# A nanobody on the helices and loops of a DUF433 protein

The surface this nanobody covers, on a bacterial DUF433 domain-containing protein, is a patch of helices and the loops beside them. The helices mix acidic and polar side chains with a leucine and a methionine, while the loops add tyrosines, prolines and another methionine.

The target's sequence is: MTQELLKRITIDPDICHGKPTIRGLRYPVDNMLELMASGMTMEELLADYPDLEKEDFLACINYAAKLTQIKSIYRLAS

The nanobody starts as: QVQLQESGGGLVQPGGSLRLSCAASGFNFYIFRMSWVRQAPGEGREWVSSIVGLSGRIYYADSVKGRFTIARDNVKNTLYLLMDSLKSDDTAVYYCARLPSSSYSPNNSWGQGTQVTVSS

Backbone model:
Amino acid sequence: MTQELLKRITIDPDICHGKPTIRGLRYPVDNMLELMASGMTMEELLADYPDLEKEDFLACINYAAKLTQIKSIYRLAS
Amino acid sequence: QVQLQESGGGLVQPGGSLRLSCAASGFNFYIFRMSWVRQAPGEGREWVSSIVGLSGRIYYADSVKGRFTIARDNVKNTLYLLMDSLKSDDTAVYYCARLPSSSYSPNNSWGQGTQVTVSS
């Protein structure tokens, strides 16, 4: 199920300058994660972004979780 | 840190107009829902209007629909409220707020407020 959710994350050079986005929409994953971290509930997010669904936000979280598991300290020292 | 500073309040006659501004800093303004909330003397805070980040979707309280217009300028990090057809019932302190939740929450951020007085 986690791998199926990650398929919702798109990287397209023509969309948001190649930042990770949701299903090819102009919603960058980093912006969605910042909104969730600010304290918005799932219900509030779905009301504000009706073209998204719960699995889209879960995909953003799974994407971020995968990034924390990829431990390349050499890349983080910039 | 989040900083919100309202301006543009004042004394106006019934039927008049005002434009409120809110300068925002210390956060990524364009992605957040921004709101106007007002508080009349002796009353609780009343939500007035919100504008969603990114999509720009807009919501108004029934008491102000058709008279007030919310807008944002993401280049200048400024929130606006254009108030037309003002009534005495609109007299209040108006607060700019970053409200991740539509309900009251300690995670919400507020400005100091600007006084709007509508007197006959």

Residues are numbered sequentially along each chain, not by an antibody scheme. Every structure and binding effect here is computed, and none is measured.

At the start, the nanobody's first binding loop, CDR1, lies along the target from N31 to S38 and reaches D48, while CDR2 meets target Y27 and the stretch from D48 to P50. Each round mutates the parent sequence, meaning the best design so far, and is judged against it.

## CDR2 and the target's tyrosines

Binder L54 rests against target Y27 and Y49. Is the L54Y variant predicted to be a tighter or a looser binder than the parent sequence? Neither: it ranks about the same, and leucine stays. The tyrosine touches target Y27 and D51, and the whole pose shifts, rearranging CDR1's hydrogen bonds. The gains and losses may simply cancel.

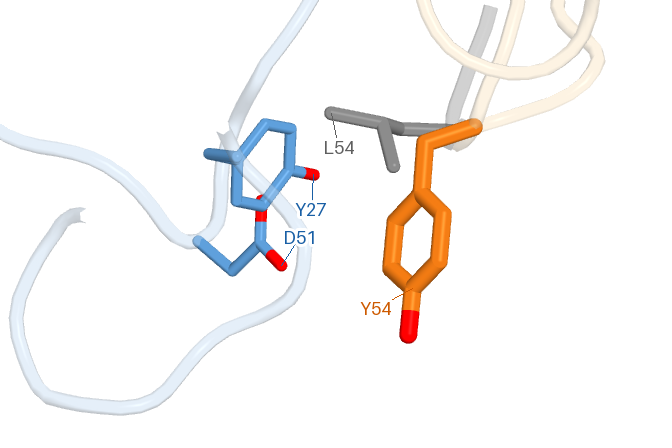
L54Y near target Y27 and D51, with the old binder laid onto the new pose, the old side chain gray, the new one orange and target residues blue. Here and below, any dashes link polar atoms that lie close in one sampled model; a bond that most other predictions lack is treated as absent in the text.

Binder Y59 has no lasting contact with the target. Does Y59M weaken the modelled interaction? No, the interaction is predicted to tighten, and M59 joins the parent sequence. Methionine makes no steady contact either, but binder R57 gains a hydrogen bond to the backbone of target A47. The effect is probably indirect, through the way CDR2 sits.

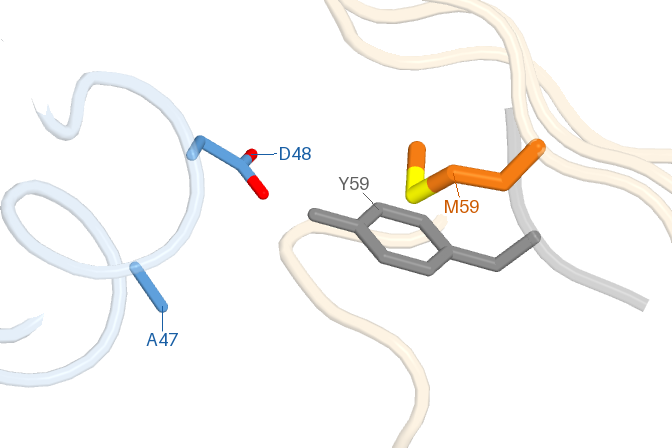
Y59M, shown with target A47 and D48.

With M59 in place, binder L54 leans only on target Y27. What is the expected outcome of L54Y in this setting? Binding is likely impaired, so the mutation is dropped. Tyrosine touches target Y27 just as leucine does, which leaves the loss unexplained by contacts. The same mutation can fare differently in closely related parents.

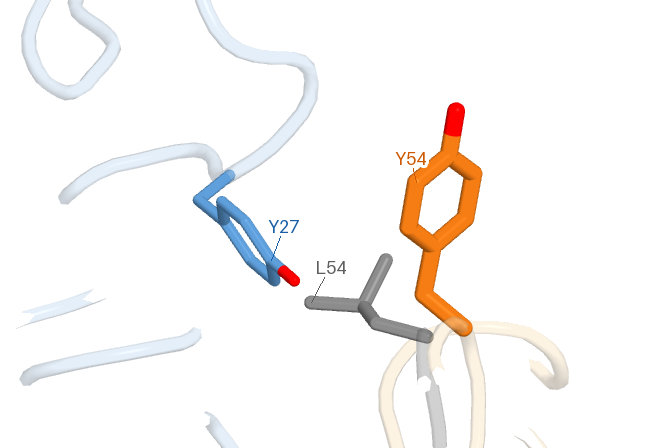
L54Y beside target Y27, with the old binder laid onto the new pose.

## CDR3 and the surface around target M40

Binder P100 sits against target M40. Is predicted binding preserved, improved or reduced following P100F? It is improved, and F100 is carried forward. The ring covers target S38 as well as M40, and the backbone of binder S101 gains a hydrogen bond to target E44. A broader nonpolar face plausibly helps, and removing proline may also let the loop adjust.

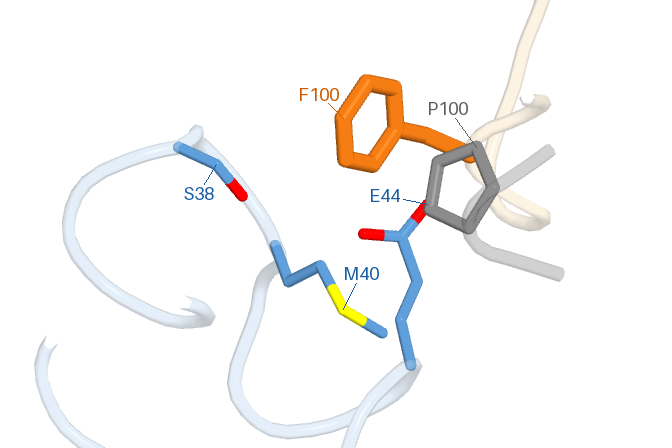
P100F with target S38, M40 and E44.

Binder Y30 touches and hydrogen-bonds to target N31, while binder F100 covers target S38 and M40. Do Y30R and F100L together make a tighter or a looser binder? Neither: computed affinity roughly matches the parent sequence, which is kept. Arginine only grazes target N31, but leucine still reaches S38 and M40. The backbone hydrogen bond to target Y49 passes from binder G53 to L54. The bond to target N31 may be dispensable, though the paired mutations could mask each other.

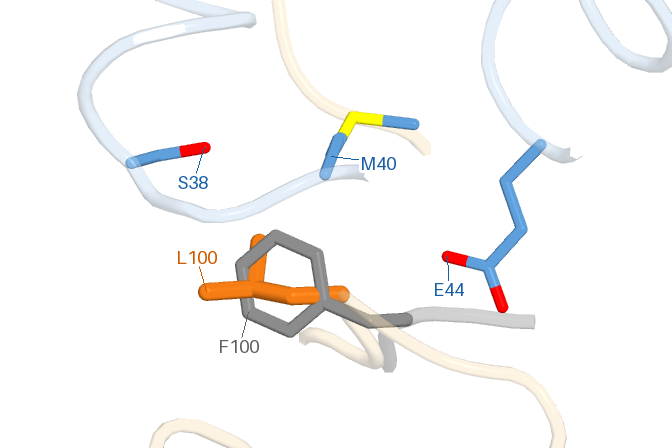
F100L with target S38, M40 and E44.

## CDR1 against the helices

Binder F32 lies on target L35 and S38. Does F32K weaken the interaction? Yes, predicted binding falls sharply, and F32 stays. Lysine hydrogen-bonds to target S38 but gives up L35, and binder N107 loses its bond to the backbone of target S38. A flexible, charged side chain is probably a poor substitute for a ring covering a leucine.

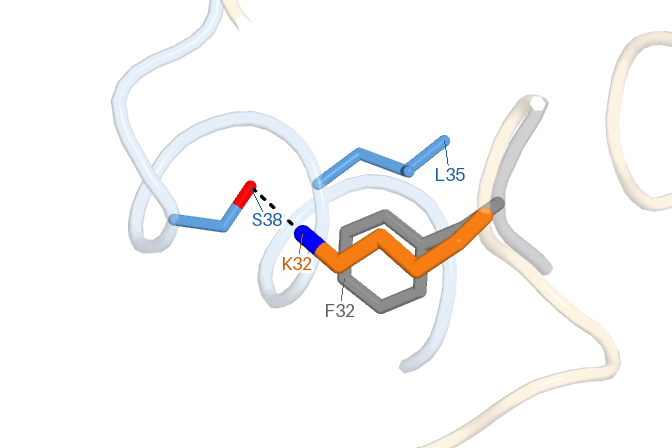
F32K beside target L35 and S38.

Binder I31 nestles among target N31, E34 and L35. What should we expect from I31Y? Binding is likely to be severely impaired, and the variant is set aside. The prediction does not settle on a reliable pose, so there are no new contacts to interpret. One possibility is that a space suited to isoleucine cannot take a long, rigid ring.

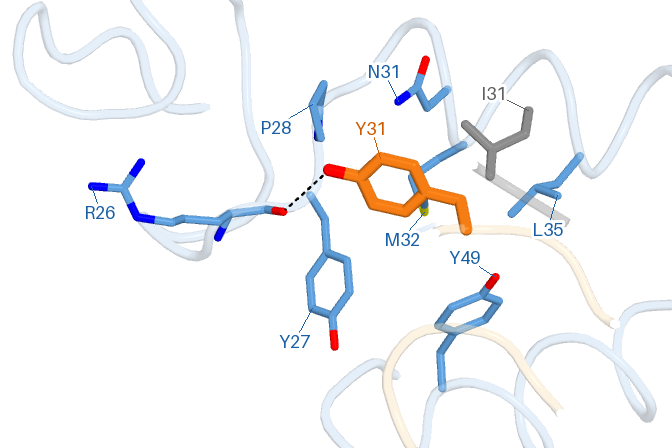
I31Y with nearby target residues, including Y27, N31, L35 and Y49.

Binder R33 lies against target D48 and forms a salt bridge with it. Does R33H preserve, improve or reduce modelled binding? It reduces it, so arginine remains. Histidine hardly reaches target D48, and the pose shifts, costing binder N28 its hydrogen bond and binder I31 its packing with target E34. Being shorter and mostly uncharged at neutral pH, histidine presumably cannot replace the salt bridge.

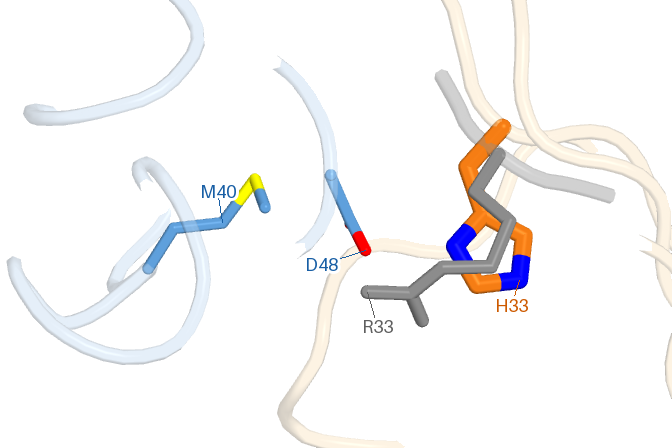
R33H with target M40 and D48.

## Around target Y27 and D48

Binder Y30 still touches and hydrogen-bonds to target N31, whereas binder S55 only brushes target Y27 and Y49. With Y30T and S55E, is the nanobody a tighter or a looser binder? It is predicted to be tighter, and both mutations enter the parent sequence.

Threonine makes no steady contact, while glutamate lies against target Y27 and hydrogen-bonds to it, despite the like charge of target D51 nearby. The backbones of binder I31 and L54 now bond to target Y49 in place of binder G53, and binder F32 reaches target M40. These gains seem to outweigh losses such as the bond from binder S101 to target E44, but neither mutation can be credited alone.

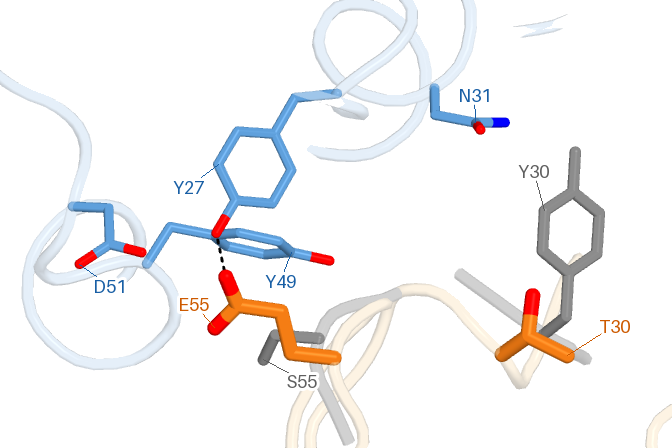
S55E and Y30T with target Y27, N31, Y49 and D51.

Binder V52 rests on target D48. Does V52R weaken the interaction? Yes, by a large predicted margin, and valine is retained. Arginine hydrogen-bonds to the backbone of target D48 without forming a salt bridge. Binder L54 and R57 lose their bonds to target Y49 and A47, respectively, which suggests that the long side chain unsettles CDR2. A nearby acid does not guarantee a good site for a positive charge.

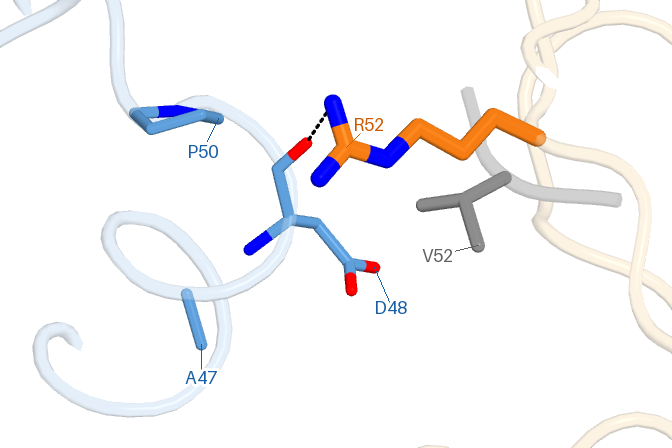
V52R with target A47, D48 and P50.

## The target from S38 to D48

Binder V52 contacts target D48, and binder S105 lies just within reach of target E44. How are V52Y and S105R expected to fare together? Binding is likely impaired, and neither is kept. Tyrosine stays on target D48, while arginine gains a salt bridge to target E44 and a hydrogen bond to the backbone of G39. However, binder I31 loses its bond to target Y49, and binder F32 and R33 lose packing on target M40 and D48. Those CDR1 losses may outweigh the new salt bridge.

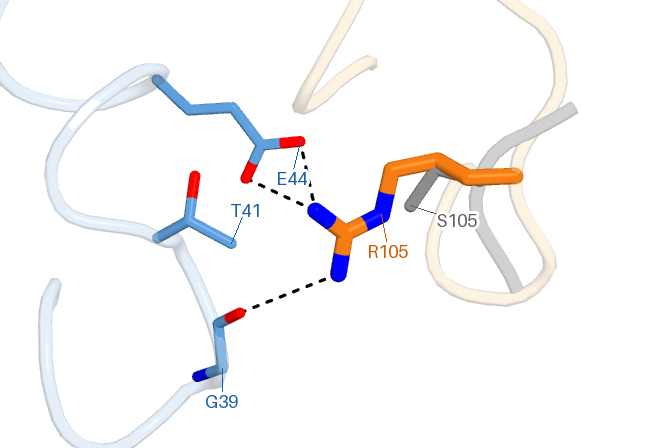
S105R with target G39, T41 and E44.

Binder R98 and N107 both skim target S38, and the latter also skims G39. Is binding preserved, improved or reduced after R98N and N107E? It is greatly reduced in the model, so the parent sequence stands. Glutamate settles against target S38, and asparagine has no steady partner. The pose shifts, taking binder I31 off target N31 and E34. The original residues may support the loop's shape, although this round cannot separate their roles.

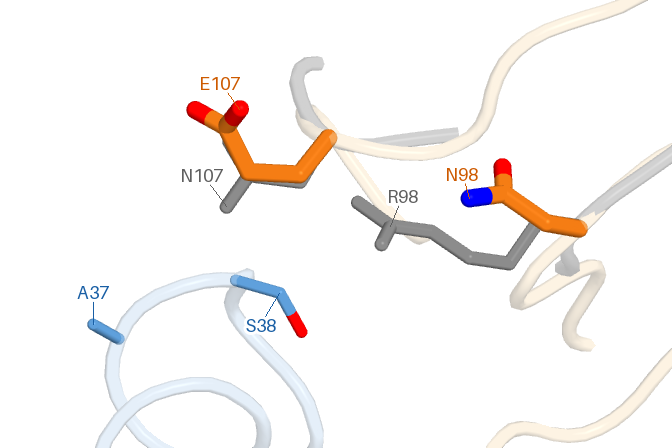
N107E and R98N near target A37 and S38, with the old binder laid onto the new pose.

## The patches at target Y27 and M40

Binder L54 now touches target Y27 and Y49, with its backbone hydrogen-bonded to the latter. Is the L54F variant a tighter or a looser binder? It is predicted to be far looser and is discarded. Phenylalanine still meets both tyrosines, but the backbone bond goes, and binder E55 loses its hold on target Y27. The ring seems to fit at the expense of the surrounding polar contacts.

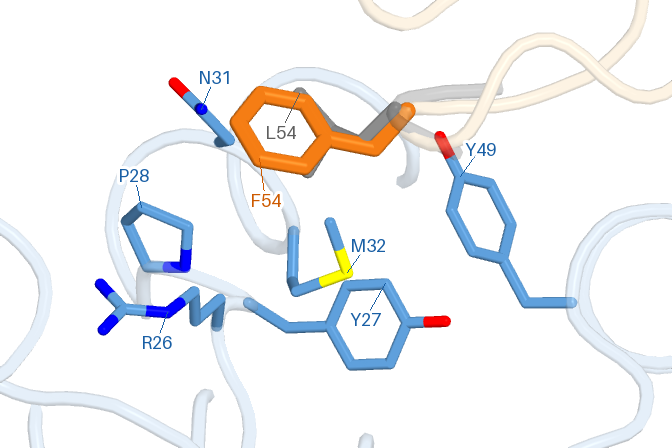
L54F among target residues including Y27, P28, N31 and Y49.

Does L54W, replacing that same leucine on target Y27 and Y49, weaken the interaction? Yes, computed binding is much weaker, and leucine stays. Tryptophan lies on target R26 and Y27 and hydrogen-bonds to the R26 backbone, but it leaves Y49. Packing by binder F32, R33 and E55 also suffers, consistent with a side chain too large for the site.

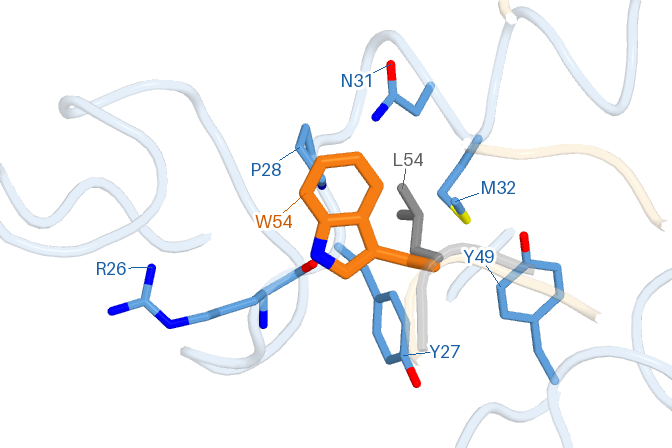
L54W among target residues including R26, Y27 and Y49.

Binder E55 touches and hydrogen-bonds to target Y27, while binder F100 now spans target S38, G39, M40 and E44. What is the forecast for E55W with F100T? Binding is likely to be heavily impaired, and the pair is dropped. Tryptophan keeps a hydrogen bond to target Y27 and spreads onto R26 and Y49, whereas threonine touches only target G39. Uncovering target M40 is a plausible cost, but the tryptophan could also contribute.

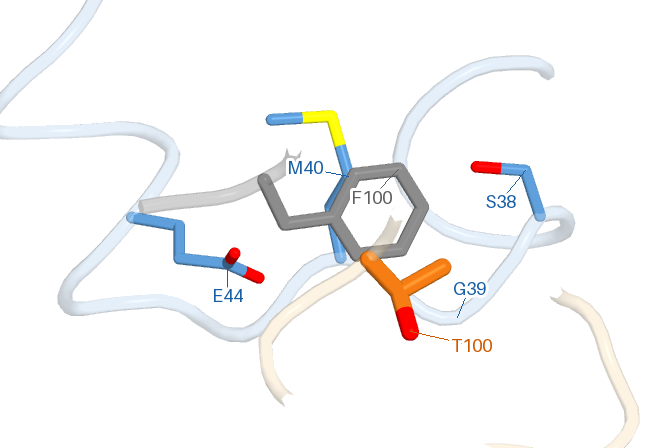
F100T with target S38, G39, M40 and E44.

Binder L54 offers target Y27 and Y49 a nonpolar surface. Is binding preserved, improved or reduced following L54D? The prediction is a steep reduction, leaving the parent sequence unchanged. Aspartate loses both tyrosines and merely grazes target N31, and binder E55 no longer hydrogen-bonds to target Y27. A carboxylate is costly to remove from water, which probably makes it a poor match for this aromatic patch.

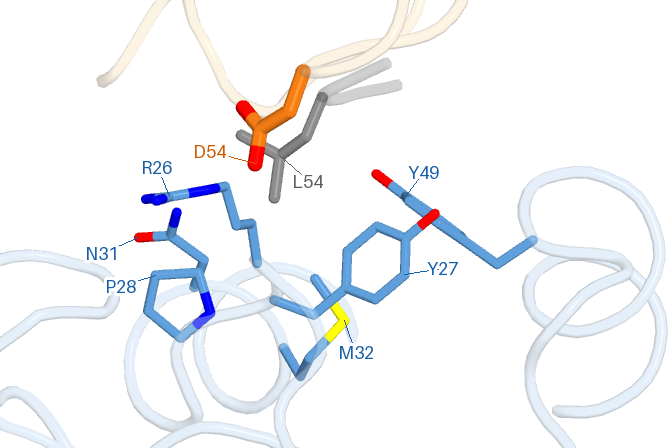
L54D among target residues including Y27, N31 and Y49.

Binder V52 sits on target D48, and binder F100 covers target S38, G39, M40 and E44. Do V52Y and F100L give a tighter or a looser binder? A much looser one is predicted, and neither is adopted. Tyrosine holds on to target D48, but leucine keeps only M40, and binder L54 loses its backbone bond to target Y49. Binder F32 loses target M40, as it does in every variant that enlarges position 52. Crowding there and thinner coverage at position 100 may both matter.

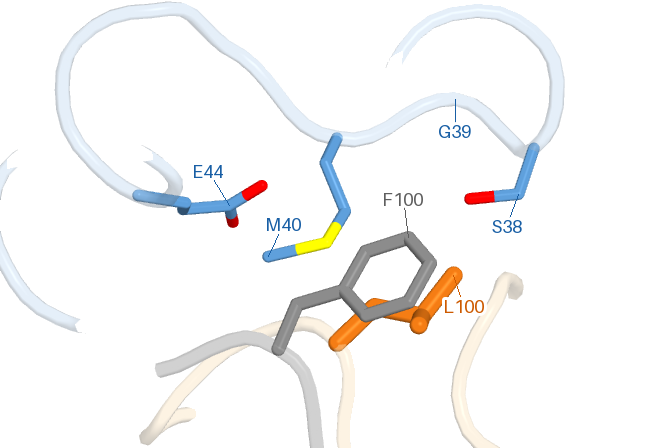
F100L with target S38, G39, M40 and E44.

F100Y adds a hydroxyl to the binder ring lying across target S38, G39, M40 and E44. Does it weaken the interaction? Yes, modelled binding weakens, so F100 remains. Tyrosine hydrogen-bonds to the side chain and backbone of target S38 and still rests on M40 and E44, but loses the packing on S38 and G39. The new bonds may not repay that loss and the cost of taking a hydroxyl out of water.

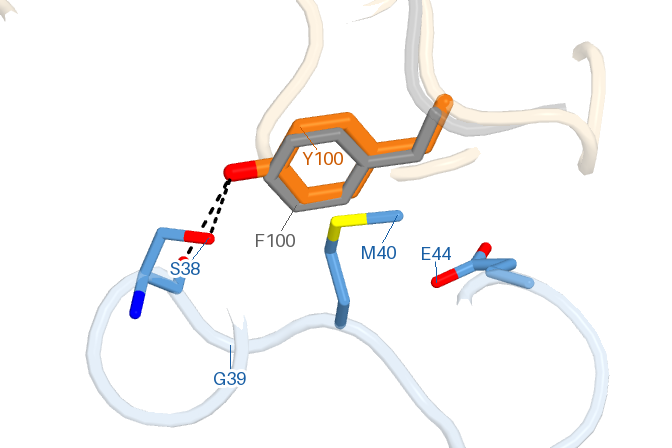
F100Y with target S38, G39, M40 and E44.

## The helix around target E34

Binder I31 contacts target N31, E34 and L35, and its backbone bonds to target Y49. What outcome is expected for I31R? Binding is likely far poorer, and isoleucine is kept. Arginine forms salt bridges with target D30 and E34 and stays on N31, but it approaches the positive target K19 and loses L35 and Y49. Binder F32, R33 and L54 lose packing too. Together with I31Y, this suggests that the site prefers a compact nonpolar side chain.

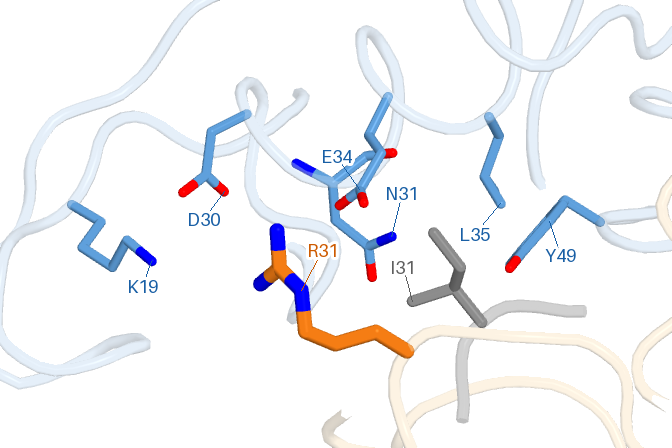
I31R with target K19, D30, N31, E34, L35 and Y49.

## The interface as a whole

The top-ranked design carries Y30T, S55E, Y59M and P100F, and it is predicted to bind far better than the starting nanobody.

Its sequence is: QVQLQESGGGLVQPGGSLRLSCAASGFNFTIFRMSWVRQAPGEGREWVSSIVGLEGRIMYADSVKGRFTIARDNVKNTLYLLMDSLKSDDTAVYYCARLFSSSYSPNNSWGQGTQVTVSS

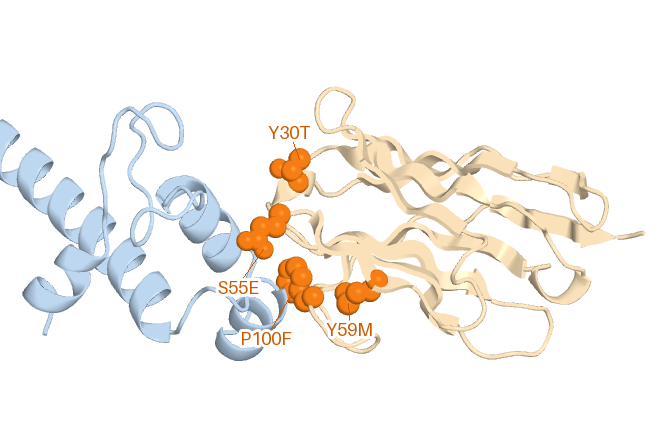
The whole final complex, with the target pale blue, the binder pale orange and the side chains that differ from the start as orange spheres.

The predictions favor a binder that lays well-sized nonpolar side chains on this surface. In CDR1, that means a compact I31 against target N31, E34 and L35, and an aromatic F32 over target L35, S38 and M40. In CDR2, it means a small V52 on target D48 and L54 against target Y27 and Y49. In CDR3, phenylalanine at position 100 covers the patch around target M40 and ranks above proline or tyrosine, while leucine holds level in only one of its two pairings.

Around that packing, the favored polar contacts are the salt bridge from binder R33 to target D48, hydrogen bonds from binder R57 to the target backbone at A47 and D48, and bonds from the binder's backbone to target Y49. Binder N28 also bonds to target E34, though it is never varied. Binder E55 on target Y27 is favored in combination with T30, and binder M59 appears to help without steady contact.

The predictions argue against bulk at binder positions 31 and 52, against rings at 54, which are neutral at best, and against the charged replacements tried at 31, 32, 52 and 54. They also disfavor changing binder R98 and N107 together to asparagine and glutamate, however light their contacts look. On this target, a new hydrogen bond or salt bridge is generally not expected to pay if it displaces the central nonpolar packing.